# A nanobody against a pentapeptide repeat protein

The surface this nanobody covers is made mostly of loops, with a little strand, on a pentapeptide repeat protein from Actinomycetota. It mixes acidic and basic side chains with exposed aromatic and aliphatic ones. All structures and binding outcomes here are computational predictions from a model, not measured results.

The target, possibly one domain of the protein: MTTDVTGRRFAGEDWYARELVGERFVDCELVDVDLTEATITDCAFEGTRFRNVRLNAARLERTRLTGCTFEGSSFFDATLVGCKLTGSELVGCTLLPLTVEGGDWSYVSLRQADLRRLELTEVNLEEADLTEADLTGAAIHSCRMARAVLRGVVMRGASLVGSDLAGIQLAEVDLRGVTIDLAQAALVAESLGATVV

The starting nanobody: EVQLVESGGGLVQAGGSLRLSCAASGSITDSNKMRWYRQAPGKQRELVASIVGRDNTGYVDSVKGRFTISRDNAENTLYLQMNSLKPEDTAVYYCWDQDLSGGGKEYWGQGTQVTVSS

Computed backbone of the complex, before any changes:
Amino acid sequence: MTTDVTGRRFAGEDWYARELVGERFVDCELVDVDLTEATITDCAFEGTRFRNVRLNAARLERTRLTGCTFEGSSFFDATLVGCKLTGSELVGCTLLPLTVEGGDWSYVSLRQADLRRLELTEVNLEEADLTEADLTGAAIHSCRMARAVLRGVVMRGASLVGSDLAGIQLAEVDLRGVTIDLAQAALVAESLGATVV
Amino acid sequence: EVQLVESGGGLVQAGGSLRLSCAASGSITDSNKMRWYRQAPGKQRELVASIVGRDNTGYVDSVKGRFTISRDNAENTLYLQMNSLKPEDTAVYYCWDQDLSGGGKEYWGQGTQVTVSS
């Protein structure tokens, strides 16, 4: 049963190990809420602000976090399975380590995020904004990344194998030490003005 | 079933170092997520450090820069190097393991006491 909560503010609440199932939060605000070890299943958070929220070791499954803003919040050792983060913005968040199994992160903003050694496989990152993010040693494999923004990104030691890089301004990206596949190498050459046959 | 046995705890003066080990009875591979937790008297168990995959590591703010989690898959052992220890680090430290490829069953160690004197 879906329970809708609209326009509500939760401040300083202790939701440690809380189990949220089938709940929907629209245009809400969570400030200083502790969701450490929480289990969040089949929930939706739409247009909701999370400020200084702790999701340490939380498990989110089939949960939508669309158009949300996370400020100074922690996903330390969280697990995200089949989650939709479309259009959300994460600012000053702790995102490592993070376990991710699938999901839709299209249009997500991760500007200046510390994503070192993050492993993403088969995640939708189309139009994601990774401006100035640190992806050192990250493995981003078989992801949809068309038209993602990689300006100023640091990727030494990263691997992008199998990911769709169409429409990315690859000539502006420092690819030294980055592992790519042959189809991606063709896109890099084209971005530099070559014609690939 | 996996058994986890912690060792390396003890009494140490503030500013000192300890290295905790957690020996696993089964194979540890890069598909394992492993953690150190701690529990001080009268407090909830808290996550201290995690390692996911080969070397995707993280720490709670209170131990960043002082603690280092690592693992040796060939020896089936998880480690926690604890430097610059403080009295507030006093707790029972627990090893935790989850094999992400096999249904996600979790295993806990019995714990090892760390006591940091002023």

Numbering runs sequentially along each chain, without an antibody scheme. At the start, the binder's Lys33, Arg35 and Ser50 converge on target Asp77, while CDR2 lies over target Pro97 and Arg117. The framework reaches target Tyr16, Glu37 and Phe76. Each step makes one swap in the incumbent, the best design so far, and is judged against it.

## Step 1: tryptophan in place of Arg35

Tryptophan in place of the binder's Arg35, in CDR1, is disfavored by the calculation. The arginine lies against target Asp77 and forms a salt bridge with it, whereas the variant cannot be placed reliably. A bulky, neutral indole is probably a poor substitute for that charge pairing.

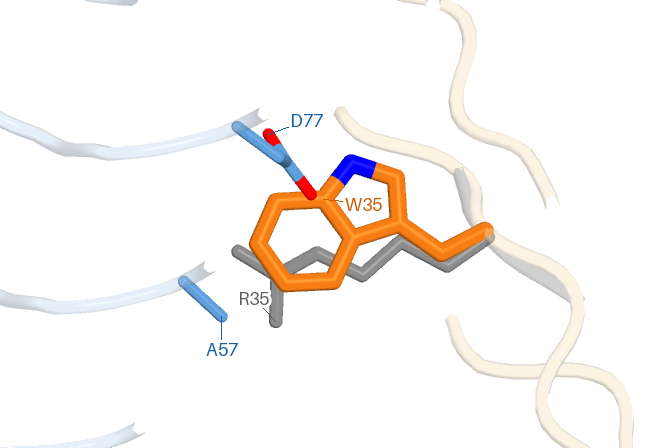
Tryptophan in place of Arg35 near target Ala57 and Asp77, overlaid on the earlier pose, with the old side chain gray, the new one orange and target residues blue. Throughout, dashed lines are the polar contacts of just the one model drawn; the discussion ignores those that don't recur across predictions.

## Step 2: phenylalanine in place of Asn56

With phenylalanine in place of Asn56, in CDR2, the nanobody is a poorer predicted binder. The asparagine rests against target Pro97 and Arg117. The variant's binding mode is uncertain, but a rigid ring that cannot donate hydrogen bonds may be ill suited to this spot.

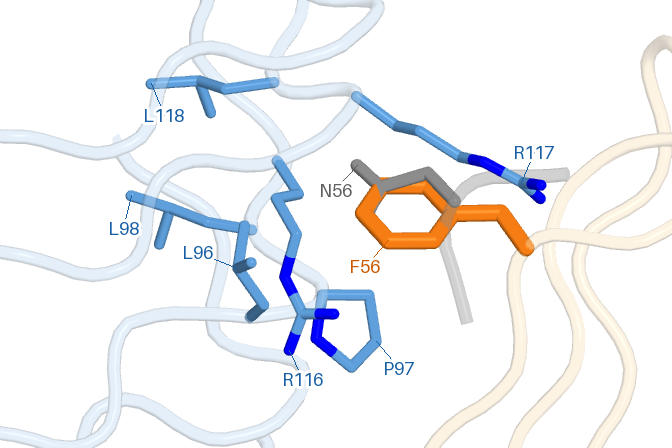
Phenylalanine in place of Asn56, beside target Pro97, Leu98 and Arg117.

## Step 3: arginine in place of Asp55

Arginine in place of Asp55, also in CDR2, comes out behind in the prediction. The aspartate leans on target Arg117 and makes a salt bridge with it. No dependable pose emerges after the swap, which plausibly turns attraction into repulsion.

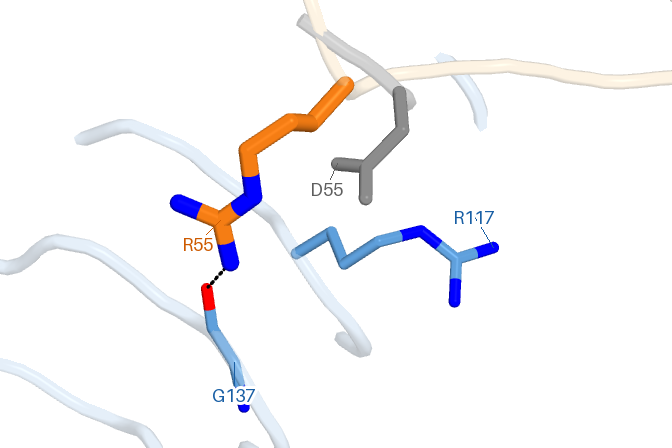
Arginine in place of Asp55, with target Arg117 and Gly137.

## Step 4: histidine in place of Lys33

Histidine in place of Lys33, in CDR1, makes the modelled interaction much stronger. The lysine has a salt bridge to target Asp77 and hydrogen bonds to target Thr79 and Thr99. Histidine only hydrogen-bonds to Asp77, and the binder's Arg35 loses its close packing against that residue.

These contacts do not explain the gain. Possibly a compact, largely neutral donor is easier to accommodate than another positive charge beside Arg35. The His33 design becomes the incumbent.

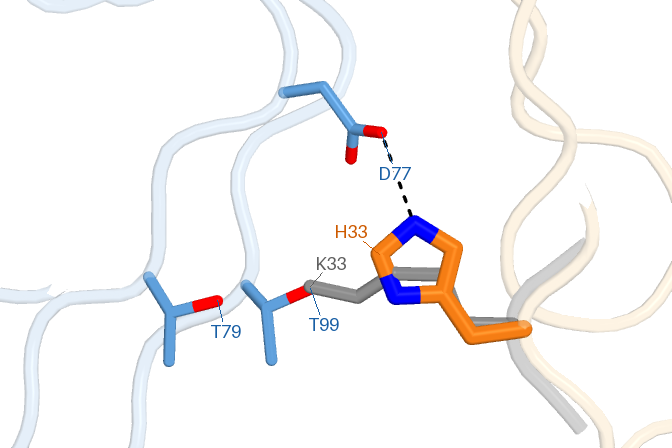
Histidine in place of Lys33, with target Asp77, Thr79 and Thr99.

## Step 5: glutamine in place of Val52

Glutamine in place of Val52, in CDR2, leaves predicted binding about level. It keeps the valine's contact with target Pro97 and adds hydrogen bonds to target Asp77 and Thr99. The new bonds may only repay the cost of taking an amide out of water. Valine stays.

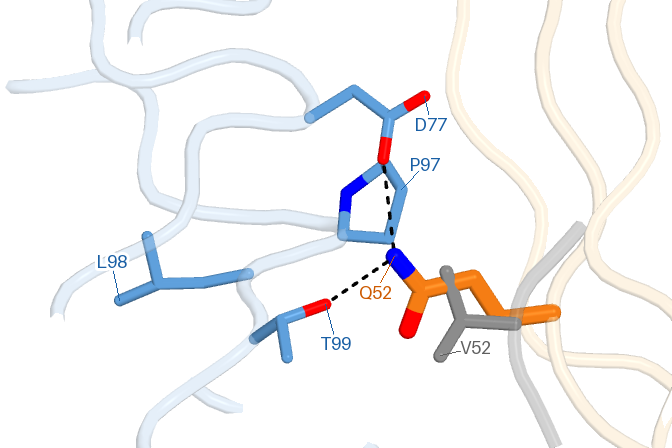
Glutamine in place of Val52, among target Asp77, Pro97 and Thr99.

## Step 6: leucine in place of Thr57

For leucine in place of Thr57, in CDR2, the predicted effect is positive. Threonine just grazes target Pro97, and leucine brushes both Pro97 and Leu96. Elsewhere, the binder's Val60 comes to rest against target Phe76. The leucine's own contacts are light, so the benefit may lie in how the loop settles over this nonpolar patch. Leu57 joins His33 in the incumbent.

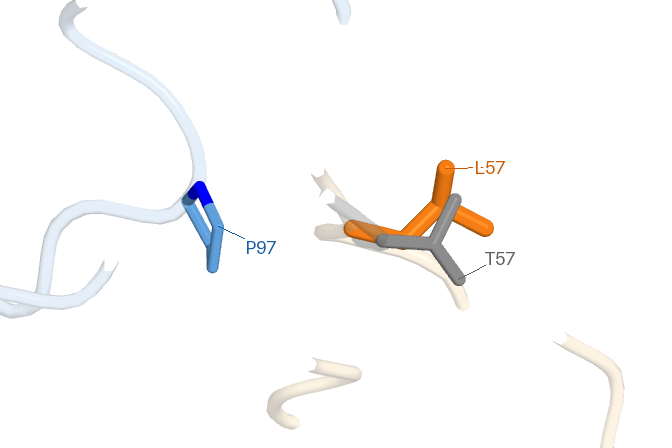
Leucine in place of Thr57, near target Pro97.

## Step 7: methionine in place of Gly58

Methionine in place of Gly58, in CDR2, is strongly disfavored by the calculation. The glycine skims target Phe76, Leu96 and Pro97, while the variant has no trustworthy placement. Methionine would suit these neighbors chemically, so the likely obstacle is a lack of room.

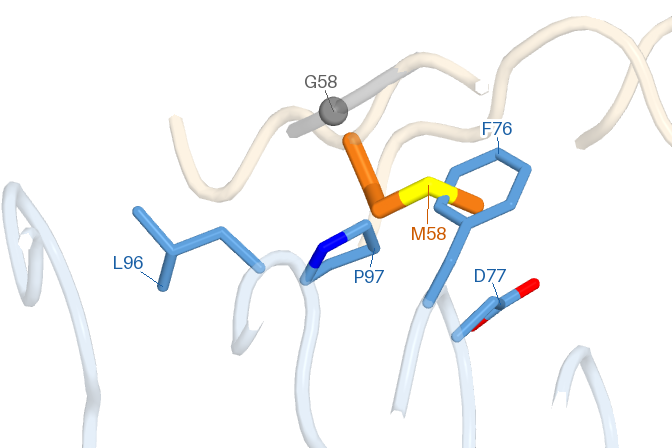
Methionine in place of Gly58, overlaid on the earlier pose near target Phe76, Leu96 and Pro97.

## Step 8: tryptophan in place of Leu57

Tryptophan in place of the binder's Leu57 comes out roughly even in the prediction. The light touch on target Leu96 and Pro97 gives way to packing against target Arg117 and a hydrogen bond to it from the binder's backbone. Meanwhile the binder's Asp55 stops packing against that arginine, so gain and loss may cancel. Leucine is retained.

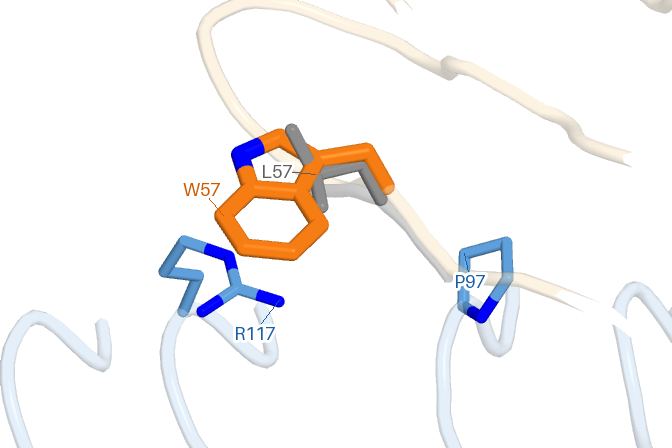
Tryptophan in place of Leu57, with target Pro97 and Arg117.

## Step 9: phenylalanine in place of Asp55

The modelled interaction gets weaker with phenylalanine in place of the binder's Asp55. The ring still lies against target Arg117, but the salt bridge is gone. Aromatic rings can pair well with arginine, yet here the negative charge appears to be worth more.

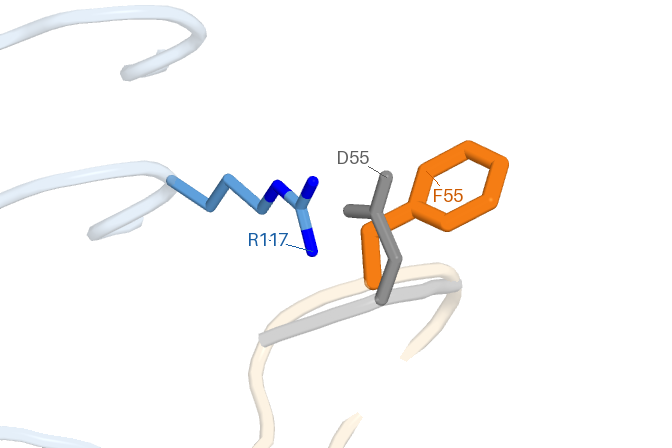
Phenylalanine in place of Asp55, next to target Arg117.

## Step 10: serine in place of Gly58

Serine in place of the binder's Gly58 gives a much poorer predicted binder. Where glycine sits lightly over target Phe76, Leu96 and Pro97, serine yields no convincing complex. Since a small polar side chain fares badly, as a long nonpolar one does, the position seems to need glycine's tiny size or its backbone freedom.

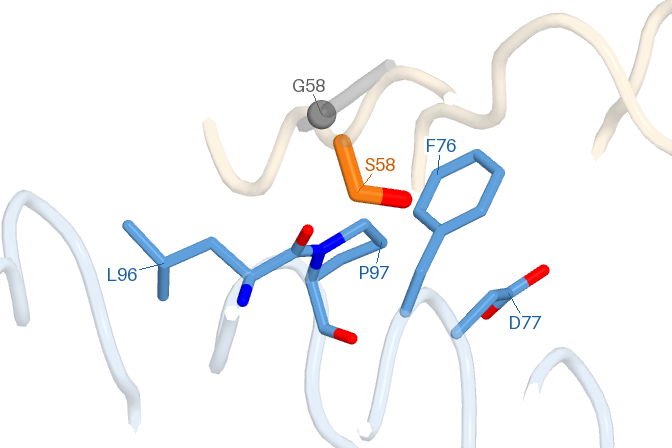
Serine in place of Gly58, overlaid on the earlier pose near target Phe76, Leu96 and Pro97.

## Step 11: threonine in place of Asn56

Threonine in place of the binder's Asn56 falls far behind in the prediction. In the incumbent, the asparagine touches target Pro97 and hydrogen-bonds to the backbone of target Leu98. The variant's pose is unresolved. Threonine is polar too, but its short, branched side chain may not reach that backbone.

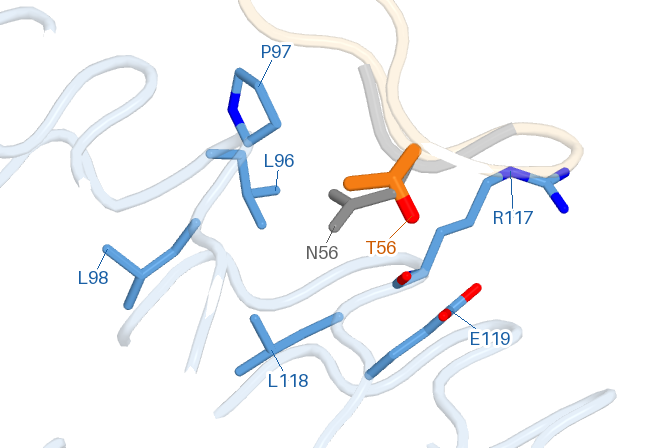
Threonine in place of Asn56, overlaid on the earlier pose near target Pro97, Leu98 and Arg117.

## Step 12: glycine in place of Tyr59

Glycine in place of Tyr59, in CDR2, has a large negative predicted effect. The tyrosine makes only glancing contact with target Phe76. The variant docks differently, with the backbone of its Gly59 hydrogen-bonded to target Arg24. So slight a lost contact hardly explains the result, and the ring may instead support the nanobody's own binding face.

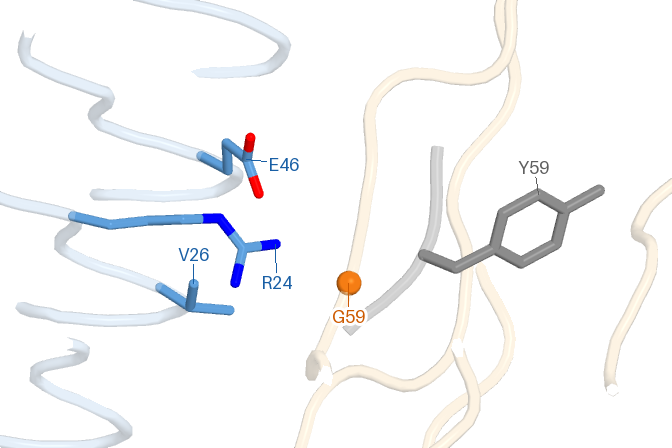
Glycine in place of Tyr59, with the old binder overlaid on the new pose near target Arg24, Val26 and Glu46.

## Step 13: arginine in place of Tyr59

With arginine in place of the binder's Tyr59, the modelled interaction gets much weaker. The tyrosine's faint contact with target Phe76 again says little, and the variant finds no reliable position. Taken with the glycine result, this suggests that a large side chain is insufficient and the aromatic ring itself matters.

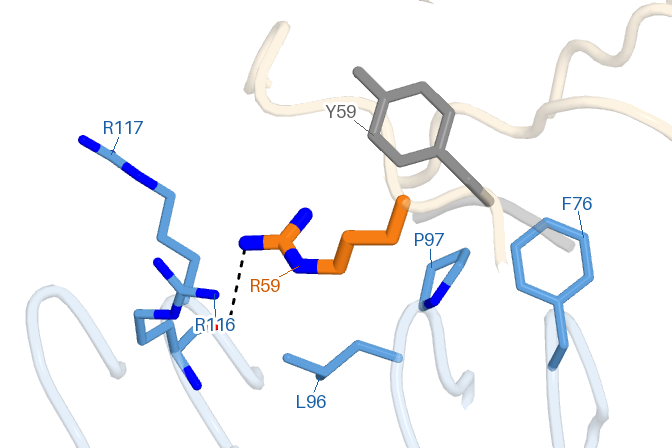
Arginine in place of Tyr59, with target Phe76, Leu96, Pro97 and Arg117.

## Step 14: arginine in place of Asn56

Arginine in place of the binder's Asn56 is favored by the calculation. It gives up the asparagine's contact with target Pro97 but keeps a hydrogen bond to the backbone of target Leu98. It also bonds to the backbone of target Arg117 and lies against target Glu119, forming a salt bridge. Elsewhere, the backbone of the binder's Arg45 gains a hydrogen bond to target Tyr16, and the binder's Ser50 no longer rests on Pro97.

A long, flexible donor can apparently reach backbone oxygens and an acid together, which neither phenylalanine nor threonine is likely to do. The incumbent now carries His33, Arg56 and Leu57.

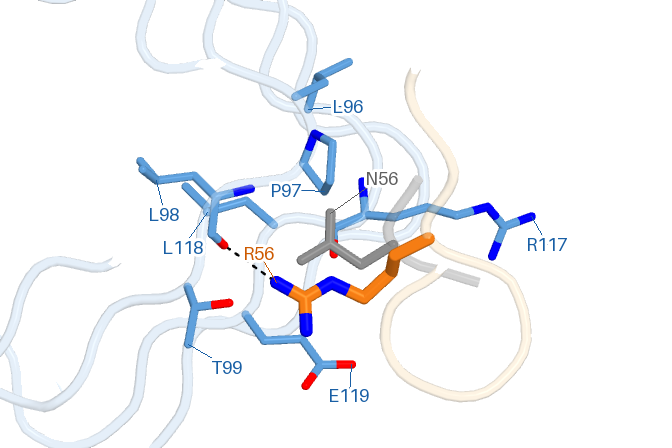
Arginine in place of Asn56, with target Pro97, Leu98, Arg117 and Glu119.

## Step 15: glycine in place of Asp55

Glycine in place of the binder's Asp55 produces a poorer predicted binder. Both the packing and the salt bridge with target Arg117 go, leaving a marginal touch. Arginine, phenylalanine and glycine all lack the aspartate's negative charge, the simplest explanation for their shared outcome.

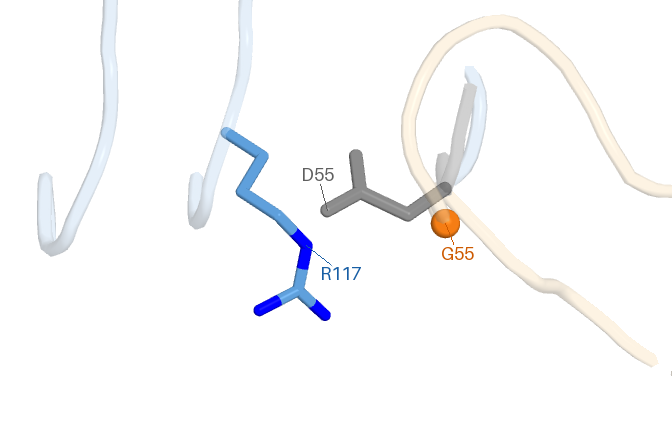
Glycine in place of Asp55, near target Arg117.

## Step 16: isoleucine in place of Arg54

Isoleucine in place of Arg54, in CDR2, leaves the modelled interaction essentially unchanged. Neither side chain holds a steady contact with the target, which probably accounts for the tolerance. The binder's Arg56 gains packing against target Arg117 to no clear benefit, and Arg54 stays.

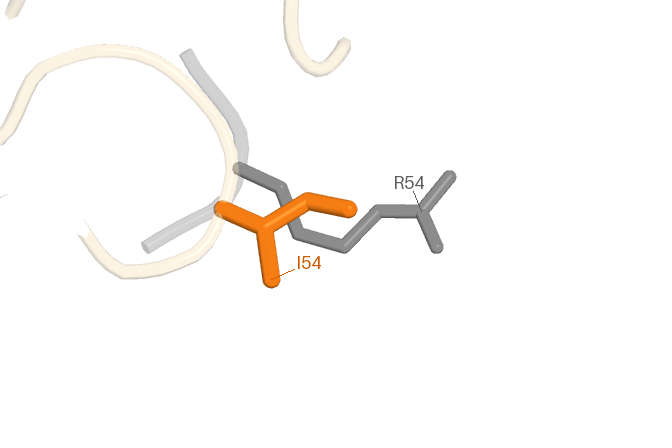
Isoleucine in place of Arg54, with no target residue close enough to be drawn.

## Step 17: tyrosine in place of Ser50

Tyrosine in place of Ser50, in CDR2, comes out far behind in the prediction. The serine fits against target Phe76 and Asp77 and hydrogen-bonds to the latter. The variant cannot be positioned with confidence. Tyrosine also has a hydroxyl, but its ring is probably too large for the space.

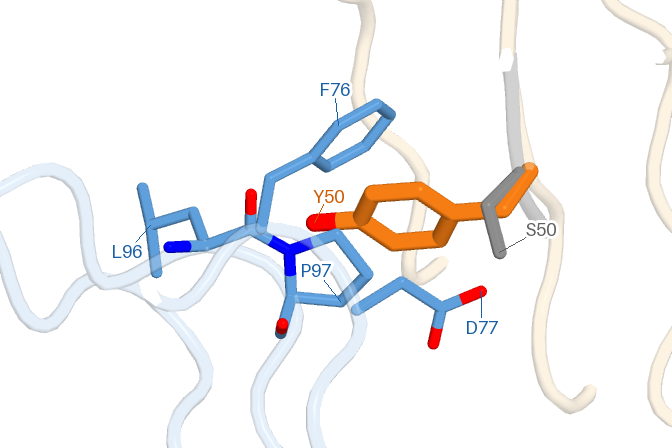
Tyrosine in place of Ser50, overlaid on the earlier pose near target Phe76, Asp77 and Pro97.

## The resulting design

The best design overall is the incumbent from step 14, with histidine in place of Lys33, arginine in place of Asn56 and leucine in place of Thr57. It is a far better predicted binder than the start, although its modelled interface is only moderately confident.

Its sequence: EVQLVESGGGLVQAGGSLRLSCAASGSITDSNHMRWYRQAPGKQRELVASIVGRDRLGYVDSVKGRFTISRDNAENTLYLQMNSLKPEDTAVYYCWDQDLSGGGKEYWGQGTQVTVSS

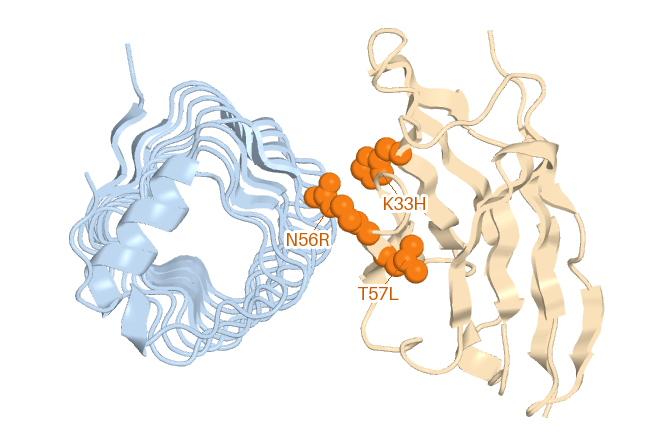
The whole final complex, with the target pale blue, the binder pale orange and the side chains that differ from the start as orange spheres.

## What this target wants from a binder

The predictions favor hydrogen-bond donors around target Asp77: the binder's histidine at 33, a salt-bridging arginine at 35 and a small serine at 50. They also favor complementary charges in CDR2, with the binder's Asp55 facing target Arg117 and its Arg56 reaching target Glu119 and nearby backbone.

Over target Phe76, Leu96 and Pro97, the models prefer a close, largely nonpolar fit. The binder's Leu47 and Val52 supply packing, leucine or tryptophan serves at 57, and Gly58 and Tyr59 are best kept. In the framework, the binder's Tyr37 meets target Glu37, and its Gln44 and Arg45 meet target Tyr16, though no swap tests these contacts.

The calculations argue against bulky rings at binder positions 35, 50 and 56, threonine at 56, a side chain at 58, and losing the acid at 55 or the ring at 59. Extra hydrogen bonds alone, as at 52, need not improve predicted binding.